Editing a minibinder against an Eggerthellaceae nucleotidyltransferase family protein

The target was a nucleotidyltransferase family protein from Eggerthellaceae.

Target sequence: MVETKIYTIDELTGMLKPIMARHNAQKAVVFGSYARGTATPQSDLDVLVYGGEGFRGRSIFAIAEELHEASGKRVDVYERSELSDASPLLEAIEAEGVTI

Starting binder sequence: NEKEKLKKLMKEFKKLYKKTKKEYKKHAKEKGLPKYKVKDNLLRLEKMWEHFEEAEKDGMDEEELKLFLKHLKWLREKILSQ

Here is the predicted structure of the unmutated complex.
């Protein structure tokens, strides 16, 4: 019944932490409807990943696939360099996002 | 063979990437999308290309290339639907 589920932040953390460890992701921030508390069963999982030294940006594709497999949800994964410093999306993520 | 499959998929990715970038710029103009949204989406495309070039130099296999192609198709659908 994964398609009908609305995950809690704790459940998302449990899925994301092992994925982040496998790919050397330093930090992940959940944003969008899950961060606002307005998620529905049809909501995407929106995640911004911060890599550290040695992180390969192309790992975001594997992260997205692994999170989709774990959650059954459509997933939208950004990597920090995909957002300019002045991006209004980055500003919203910093204001509303939930750091994993 | 595997080498020819890989070459074909690489060609498909590059062709679809160029097409997507061109079509998105036209779409954004026609829809009057906000400049900040266009900038973010173009940056996202640019970073995908940079990641592809890095993977190509590292010796990308068929499975990784299919993942790139899947992600490009997903991004294409997302930005052209705006």
């Amino acid at each position: 019944m994964v398609e009908t589920k609305i995950y809690t932040i704790d459940e998302l953390t449990g899925m994301l932490k092992p994925i982040m460890a496998r790919h050397n992701a330093q930090k992940a921030v959940v944003f969008g409807s899950y961060a606002r508390g307005t998620a529905t069963p049809q909501s995407d999982l929106d995640v911004l990943v911060y890599g550290g030294e040695g992180f390969r940006g192309r790992s975001i594709f594997a992260i997205a696939e692994e999170l989709h497999e774990a959650s059954g949800k459509r997933v939208d994964v950004y990597e920090r360099s995909e957002l300019s410093d002045a991006s209004p999306l980055l500003e919203a993520i910093e204001a509303e996002g939930v750091t994993i | 063979n595997e080498k020819e499959k890989l070459k074909k998929l690489m060609k498909e990715f590059k062709k679809l990437y160029k097409k997507t970038k061109k079509e998105y710029k036209k779409h954004a103009k026609e829809k009057g999308l906000p400049k900040y949204k266009v900038k973010d989406n173009l940056l996202r495309l640019e970073k995908m290309w940079e990641h592809f070039e890095e993977a190509e130099k590292d010796g990308m296999d068929e499975e990784e290339l299919k993942l790139f192609l899947k992600h490009l198709k997903w991004l294409r659908e997302k930005i052209l639907s705006q």

Nothing here was measured; every structure and every outcome was a computed prediction.

Trial 1. With the binder edit Leu43Tyr, predicted affinity fell below that of the reference, the best design so far and initially the starting binder. Leucine and tyrosine at this site in the second helix both lay against target Glu82 and Leu83. The larger ring may have fitted less comfortably, but the contacts did not explain the loss.

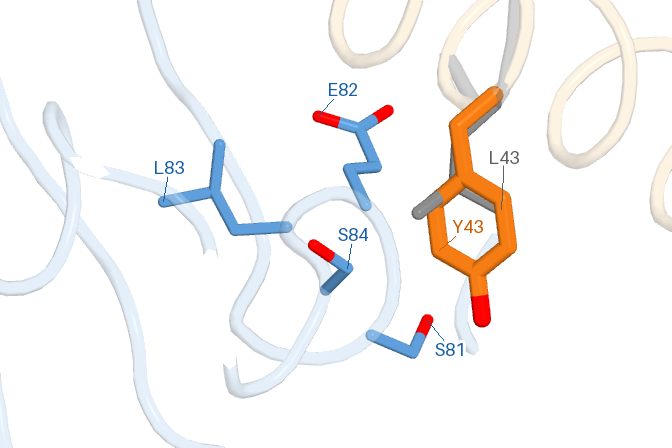
Leu43Tyr beside target Glu82 and Leu83, with the old side chain gray, the new one orange and target residues blue. Each close-up shows one of several predicted models, with close polar atoms joined by dashes; a bond that most other predictions lack is treated as absent in the text.

Trial 2. The affinity predicted for Glu54Lys roughly equalled that of the reference, which was retained. This second-helix glutamate had only grazed target Arg56 and Arg58, and lysine found no lasting partner. Some packing loosened at binder His51 and Ala55, perhaps offset by binder Glu64 settling against target Arg58.

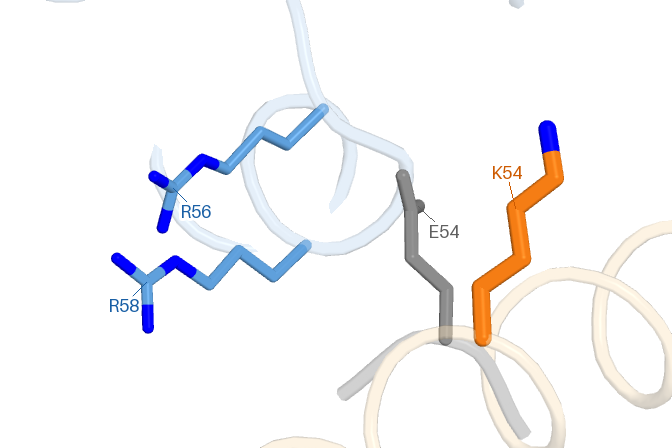
Glu54Lys with target Arg56 and Arg58.

Trial 3. Phe68Leu and Lys70Met were modelled together in the third helix and appeared to impair binding. Leucine still met target Phe61 but no longer reached Arg58, while uncharged methionine could not keep the salt bridge to target Glu65. Either loss could have contributed.

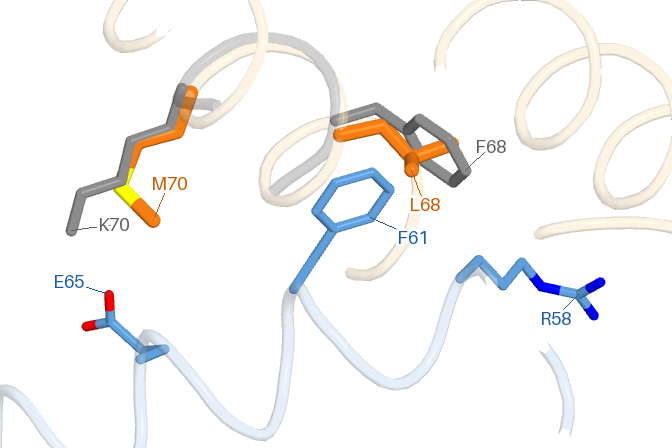
Phe68Leu and Lys70Met with target Arg58, Phe61 and Glu65.

Trial 4. When the binder took on Leu67Tyr and Lys70Tyr, the predicted result was a loss of binding. Tyr67 kept the leucine's contacts with target Ala62 and Glu65 but not Phe61, and Tyr70 gave up the salt bridge to target Glu65. Two bulky rings seemed poor substitutes for a compact hydrophobic group and a charge, though their effects were not separated.

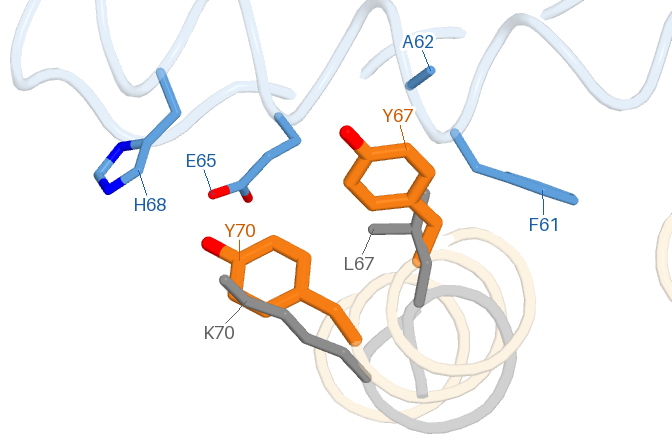
Leu67Tyr and Lys70Tyr with target Phe61, Ala62, Glu65 and His68.

Trial 5. The computed effect of Arg44Ala on binding, judged against the reference, was a large reduction. From the second helix, arginine had formed salt bridges with target Asp76 and Glu82, hydrogen-bonded to Tyr78 and the Val77 backbone, and rested against Tyr78 and Glu82. Alanine merely brushed Glu82, and new binder contacts with target Ser84 apparently could not replace that network.

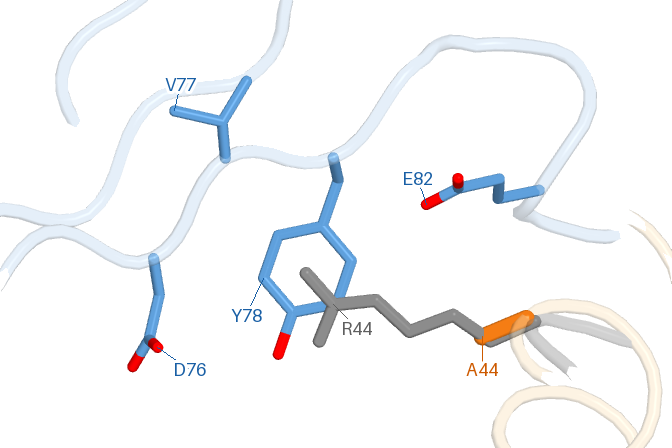
Arg44Ala with target Asp76, Val77, Tyr78 and Glu82.

Trial 6. Next to the reference, the Arg44Trp variant was predicted to bind far worse. The indole lay against target Tyr78 and hydrogen-bonded to Glu82, but both salt bridges and the backbone bond disappeared. Bulk and a single donor seemed no match for the charge and multiple donors of arginine.

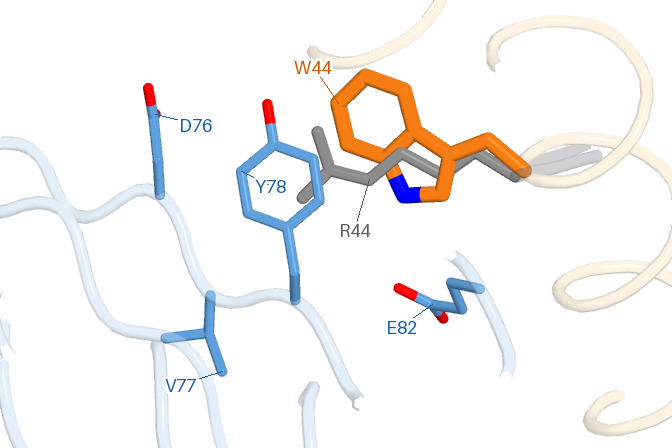
Arg44Trp beside target Asp76, Val77, Tyr78 and Glu82.

Trial 7. With Lys39Val and Phe68Ile, predicted affinity stayed about level, and the reference stood. Valine lost only a marginal contact with target Ser84. Isoleucine held target Phe61 and released Arg58, which gained contacts from binder Glu54 and Asp58. A ring at position 68 thus appeared dispensable in this combination.

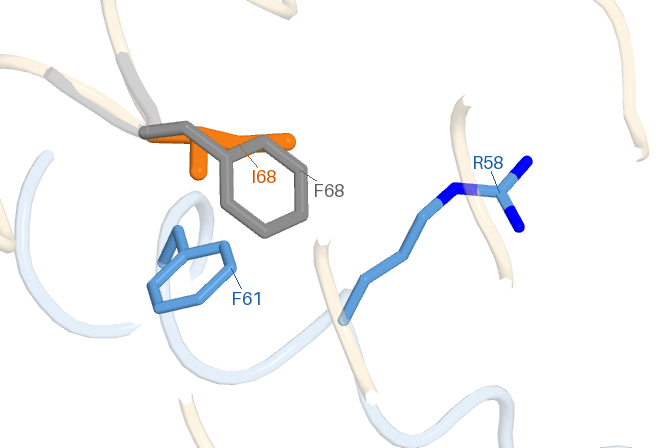
Phe68Ile with target Arg58 and Phe61.

Trial 8. The affinity computed for Asp40Leu trailed that of the reference. This second-helix position traded a hydrogen bond to target Ser87 for packing against Tyr78, and binder Leu43 and Trp74 lost hold of target Leu83 and Asp76, respectively. Despite gains elsewhere, the small polar residue seemed better suited to this target loop.

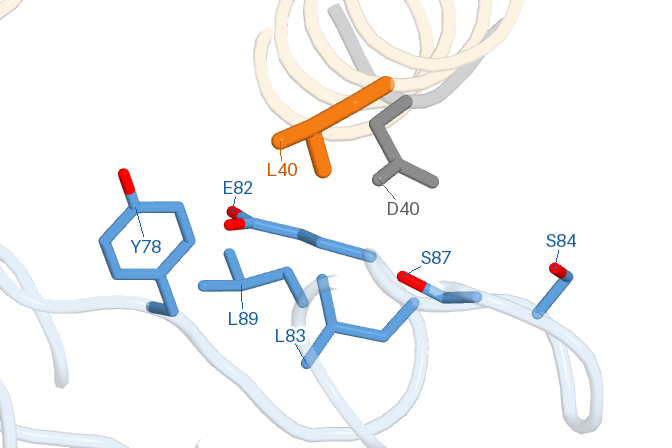
Asp40Leu with target Tyr78, Leu83, Ser84 and Ser87.

Trial 9. Leu43Tyr and Glu54Leu, modelled together, appeared to impair binding severely. Tyrosine touched target Ser84 as well as Glu82 and Leu83, while Leu54 lost the glutamate's faint contacts with target Arg56 and Arg58. The drop exceeded that of Leu43Tyr alone, implicating Glu54Leu in this pairing, although the contacts did not show why.

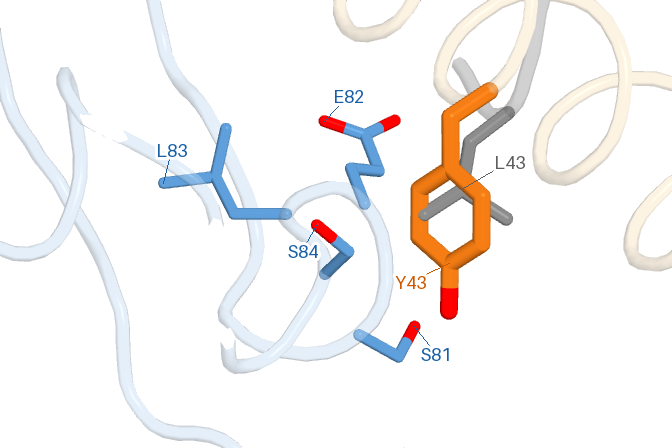
Leu43Tyr with target Ser81, Glu82, Leu83 and Ser84.

Trial 10. When the binder took on His71Ala, the predicted result was improved binding, and this variant became the reference. Alanine preserved the third-helix contact with target Phe61. Binder Trp74 gained packing against target Arg74 and a hydrogen bond to the Val75 backbone, while binder Leu67 left Phe61. Removing the imidazole may have let the helix settle more favorably.

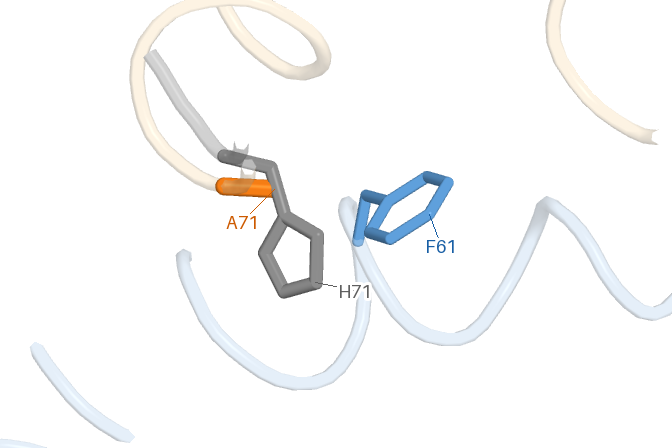
His71Ala with target Phe61.

Trial 11. The computed effect of His51Phe and Trp74Lys, judged against the new reference, was an improvement, and both were carried forward. In the second helix, phenylalanine kept the histidine's contacts with target Gly57, Arg58 and Phe61 and added Glu79. Lysine shed the tryptophan's packing against target Asp44, Arg74, Val75 and Asp76 but retained the Val75 backbone bond. A more hydrophobic ring, a positive charge near target carboxylates, or both may have helped.

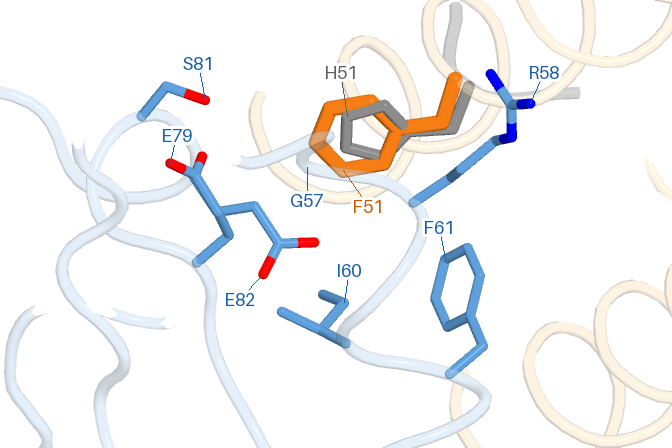
His51Phe with target Gly57, Arg58, Phe61 and Glu79.

Trial 12. Next to the reference, the variant with Arg44Tyr and Glu54Ala was predicted to bind far worse. Tyrosine lay against target Tyr78, Glu82 and Leu83 without any of the arginine's polar bonds. Alanine removed a salt bridge that binder Glu54 had by then formed with target Arg58. Earlier single edits pointed to position 44 as the likelier main cause.

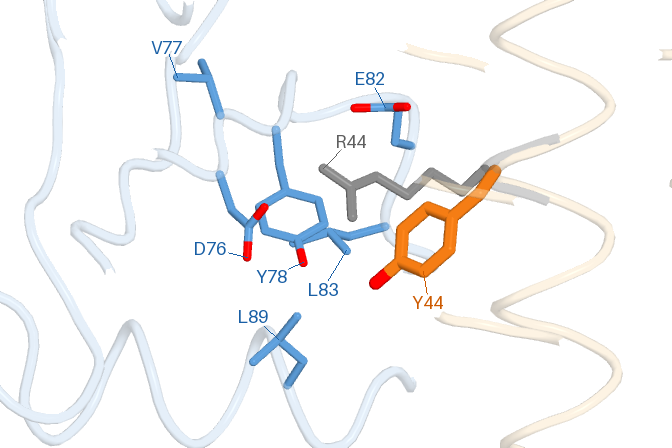
Arg44Tyr with target Asp76, Tyr78, Glu82 and Leu83.

Trial 13. With Glu54Asp, predicted affinity was essentially flat, so the reference remained. The shorter acid bridged to target Arg56 as well as Arg58, while binder Phe68 lost contact with Arg58. The extra ion pair brought no evident benefit, perhaps because pairing charges also costs them hydration.

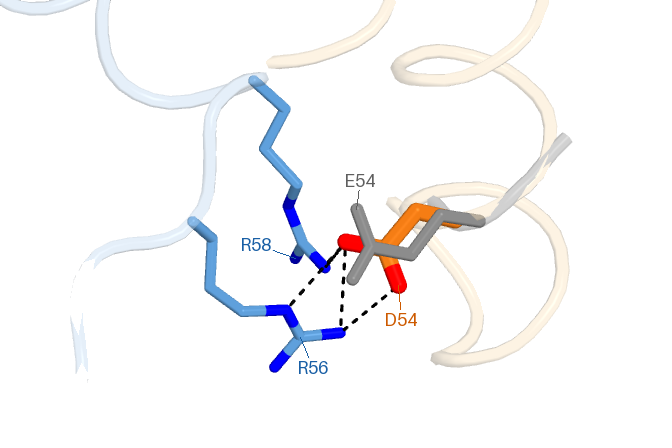
Glu54Asp with target Arg56 and Arg58.

Trial 14. The affinity expected from Arg44Asn and Glu64Tyr trailed that of the reference by a wide margin. The binder could not be placed reliably, leaving its new contacts unknown. Both edits removed charges that had formed salt bridges, Arg44 with target Asp76 and Glu82, and third-helix Glu64 with target Arg58, which plausibly explained the decline.

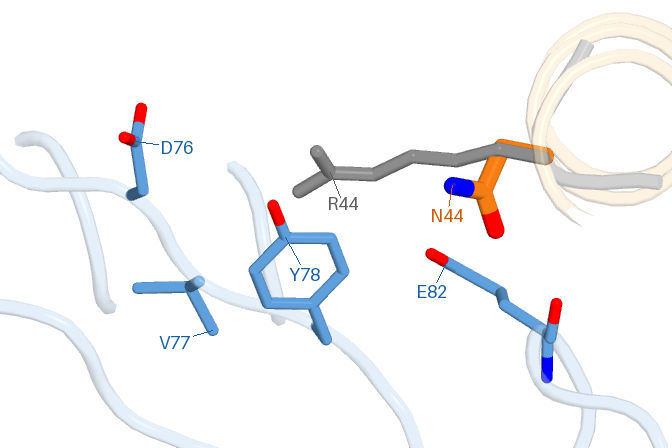
Arg44Asn with target Asp76, Val77, Tyr78 and Glu82.

Trial 15. Lys39Asp was modelled and appeared to leave binding largely unaffected; it was not adopted. Neither side chain engaged the target consistently, which probably explained why reversing the charge mattered so little.

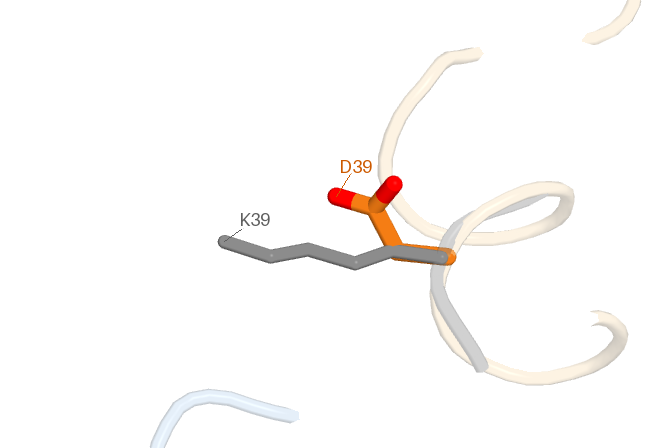
Lys39Asp, with no target residue near enough to be drawn.

Trial 16. When the binder took on Phe51Tyr and Glu64Gln, the predicted result was weaker binding. Tyrosine stayed against target Gly57, Arg58 and Phe61 and exchanged packing with Glu79 for a hydrogen bond. Glutamine lost the salt bridge to target Arg58. The cost may have come from the missing charge, from partly burying a hydroxyl, or from both.

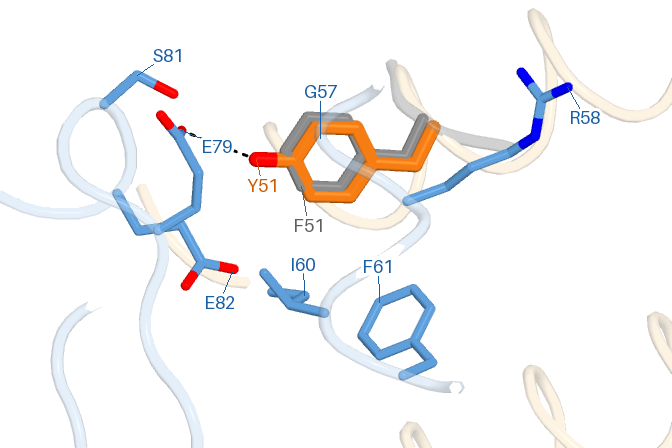
Phe51Tyr with target Gly57, Arg58, Phe61 and Glu79.

Trial 17. The computed effect of Phe51Val and Glu77Val on binding was a reduction. Val51 still reached target Gly57 and Arg58 but not Phe61 or Glu79, and binder Glu54 lost its bridge to Arg58. Because Glu77, in the third helix, had only skimmed target Arg74, the missing ring was the likelier cause, though it was not tested alone.

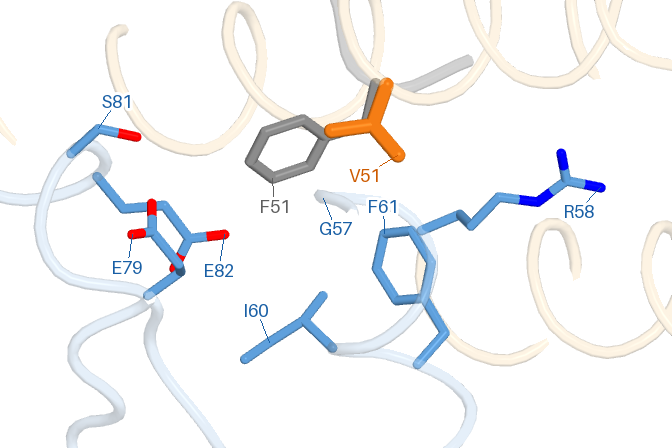
Phe51Val beside target Gly57, Arg58, Phe61 and Glu79.

Trial 18. Next to the reference, the Leu69Ile variant was predicted to bind about equally well, and it was not kept. Neither isomer at this third-helix position made lasting contact with the target, consistent with a neutral exchange.

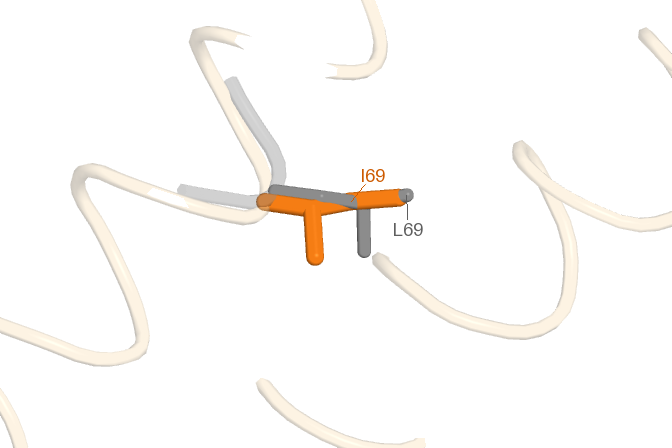
Leu69Ile, with no target residue close enough to appear.

The best design overall carried His71Ala, His51Phe and Trp74Lys. Its interface was modelled with confidence, and it was predicted to bind far better than the starting binder.

Final binder sequence: NEKEKLKKLMKEFKKLYKKTKKEYKKHAKEKGLPKYKVKDNLLRLEKMWEFFEEAEKDGMDEEELKLFLKALKKLREKILSQ

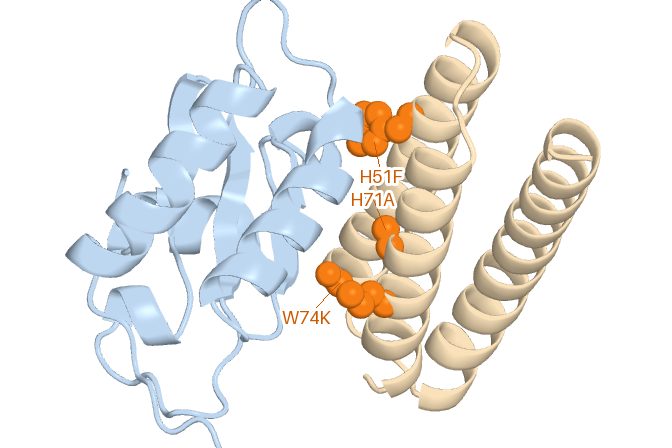
The final complex, with the target pale blue, the binder pale orange and the side chains changed by His51Phe, His71Ala and Trp74Lys as orange spheres.

Above all, the predictions favored arginine at binder position 44, joining target Asp76, Val77, Tyr78 and Glu82; every variant lacking it fared far worse. Nearby they preferred Asp40 to leucine beside target Ser87, and Leu43 to tyrosine against target Glu82 and Leu83. Around target Phe61 they favored a nonpolar binder surface comprising a small Ala71, an aromatic Phe51, the untested Met48, and phenylalanine or possibly isoleucine at 68. The benefit of Phe51 was seen only together with Lys74, which bonded to the target Val75 backbone.

The favored design also matched charges, setting binder Glu54, Asp58 and Glu64 against target Arg58, binder Lys70 against target Glu65, and binder Lys78 against target Asp76. Support for Glu64 and Lys70 came only from paired edits, and Asp58 and Lys78 were never varied. Binder positions 39 and 69 tolerated the changes tried. The predictions argued against trading the salt bridges at 44, 64 and 70 for neutral side chains, and against assuming that a larger residue or an extra contact meant a better fit.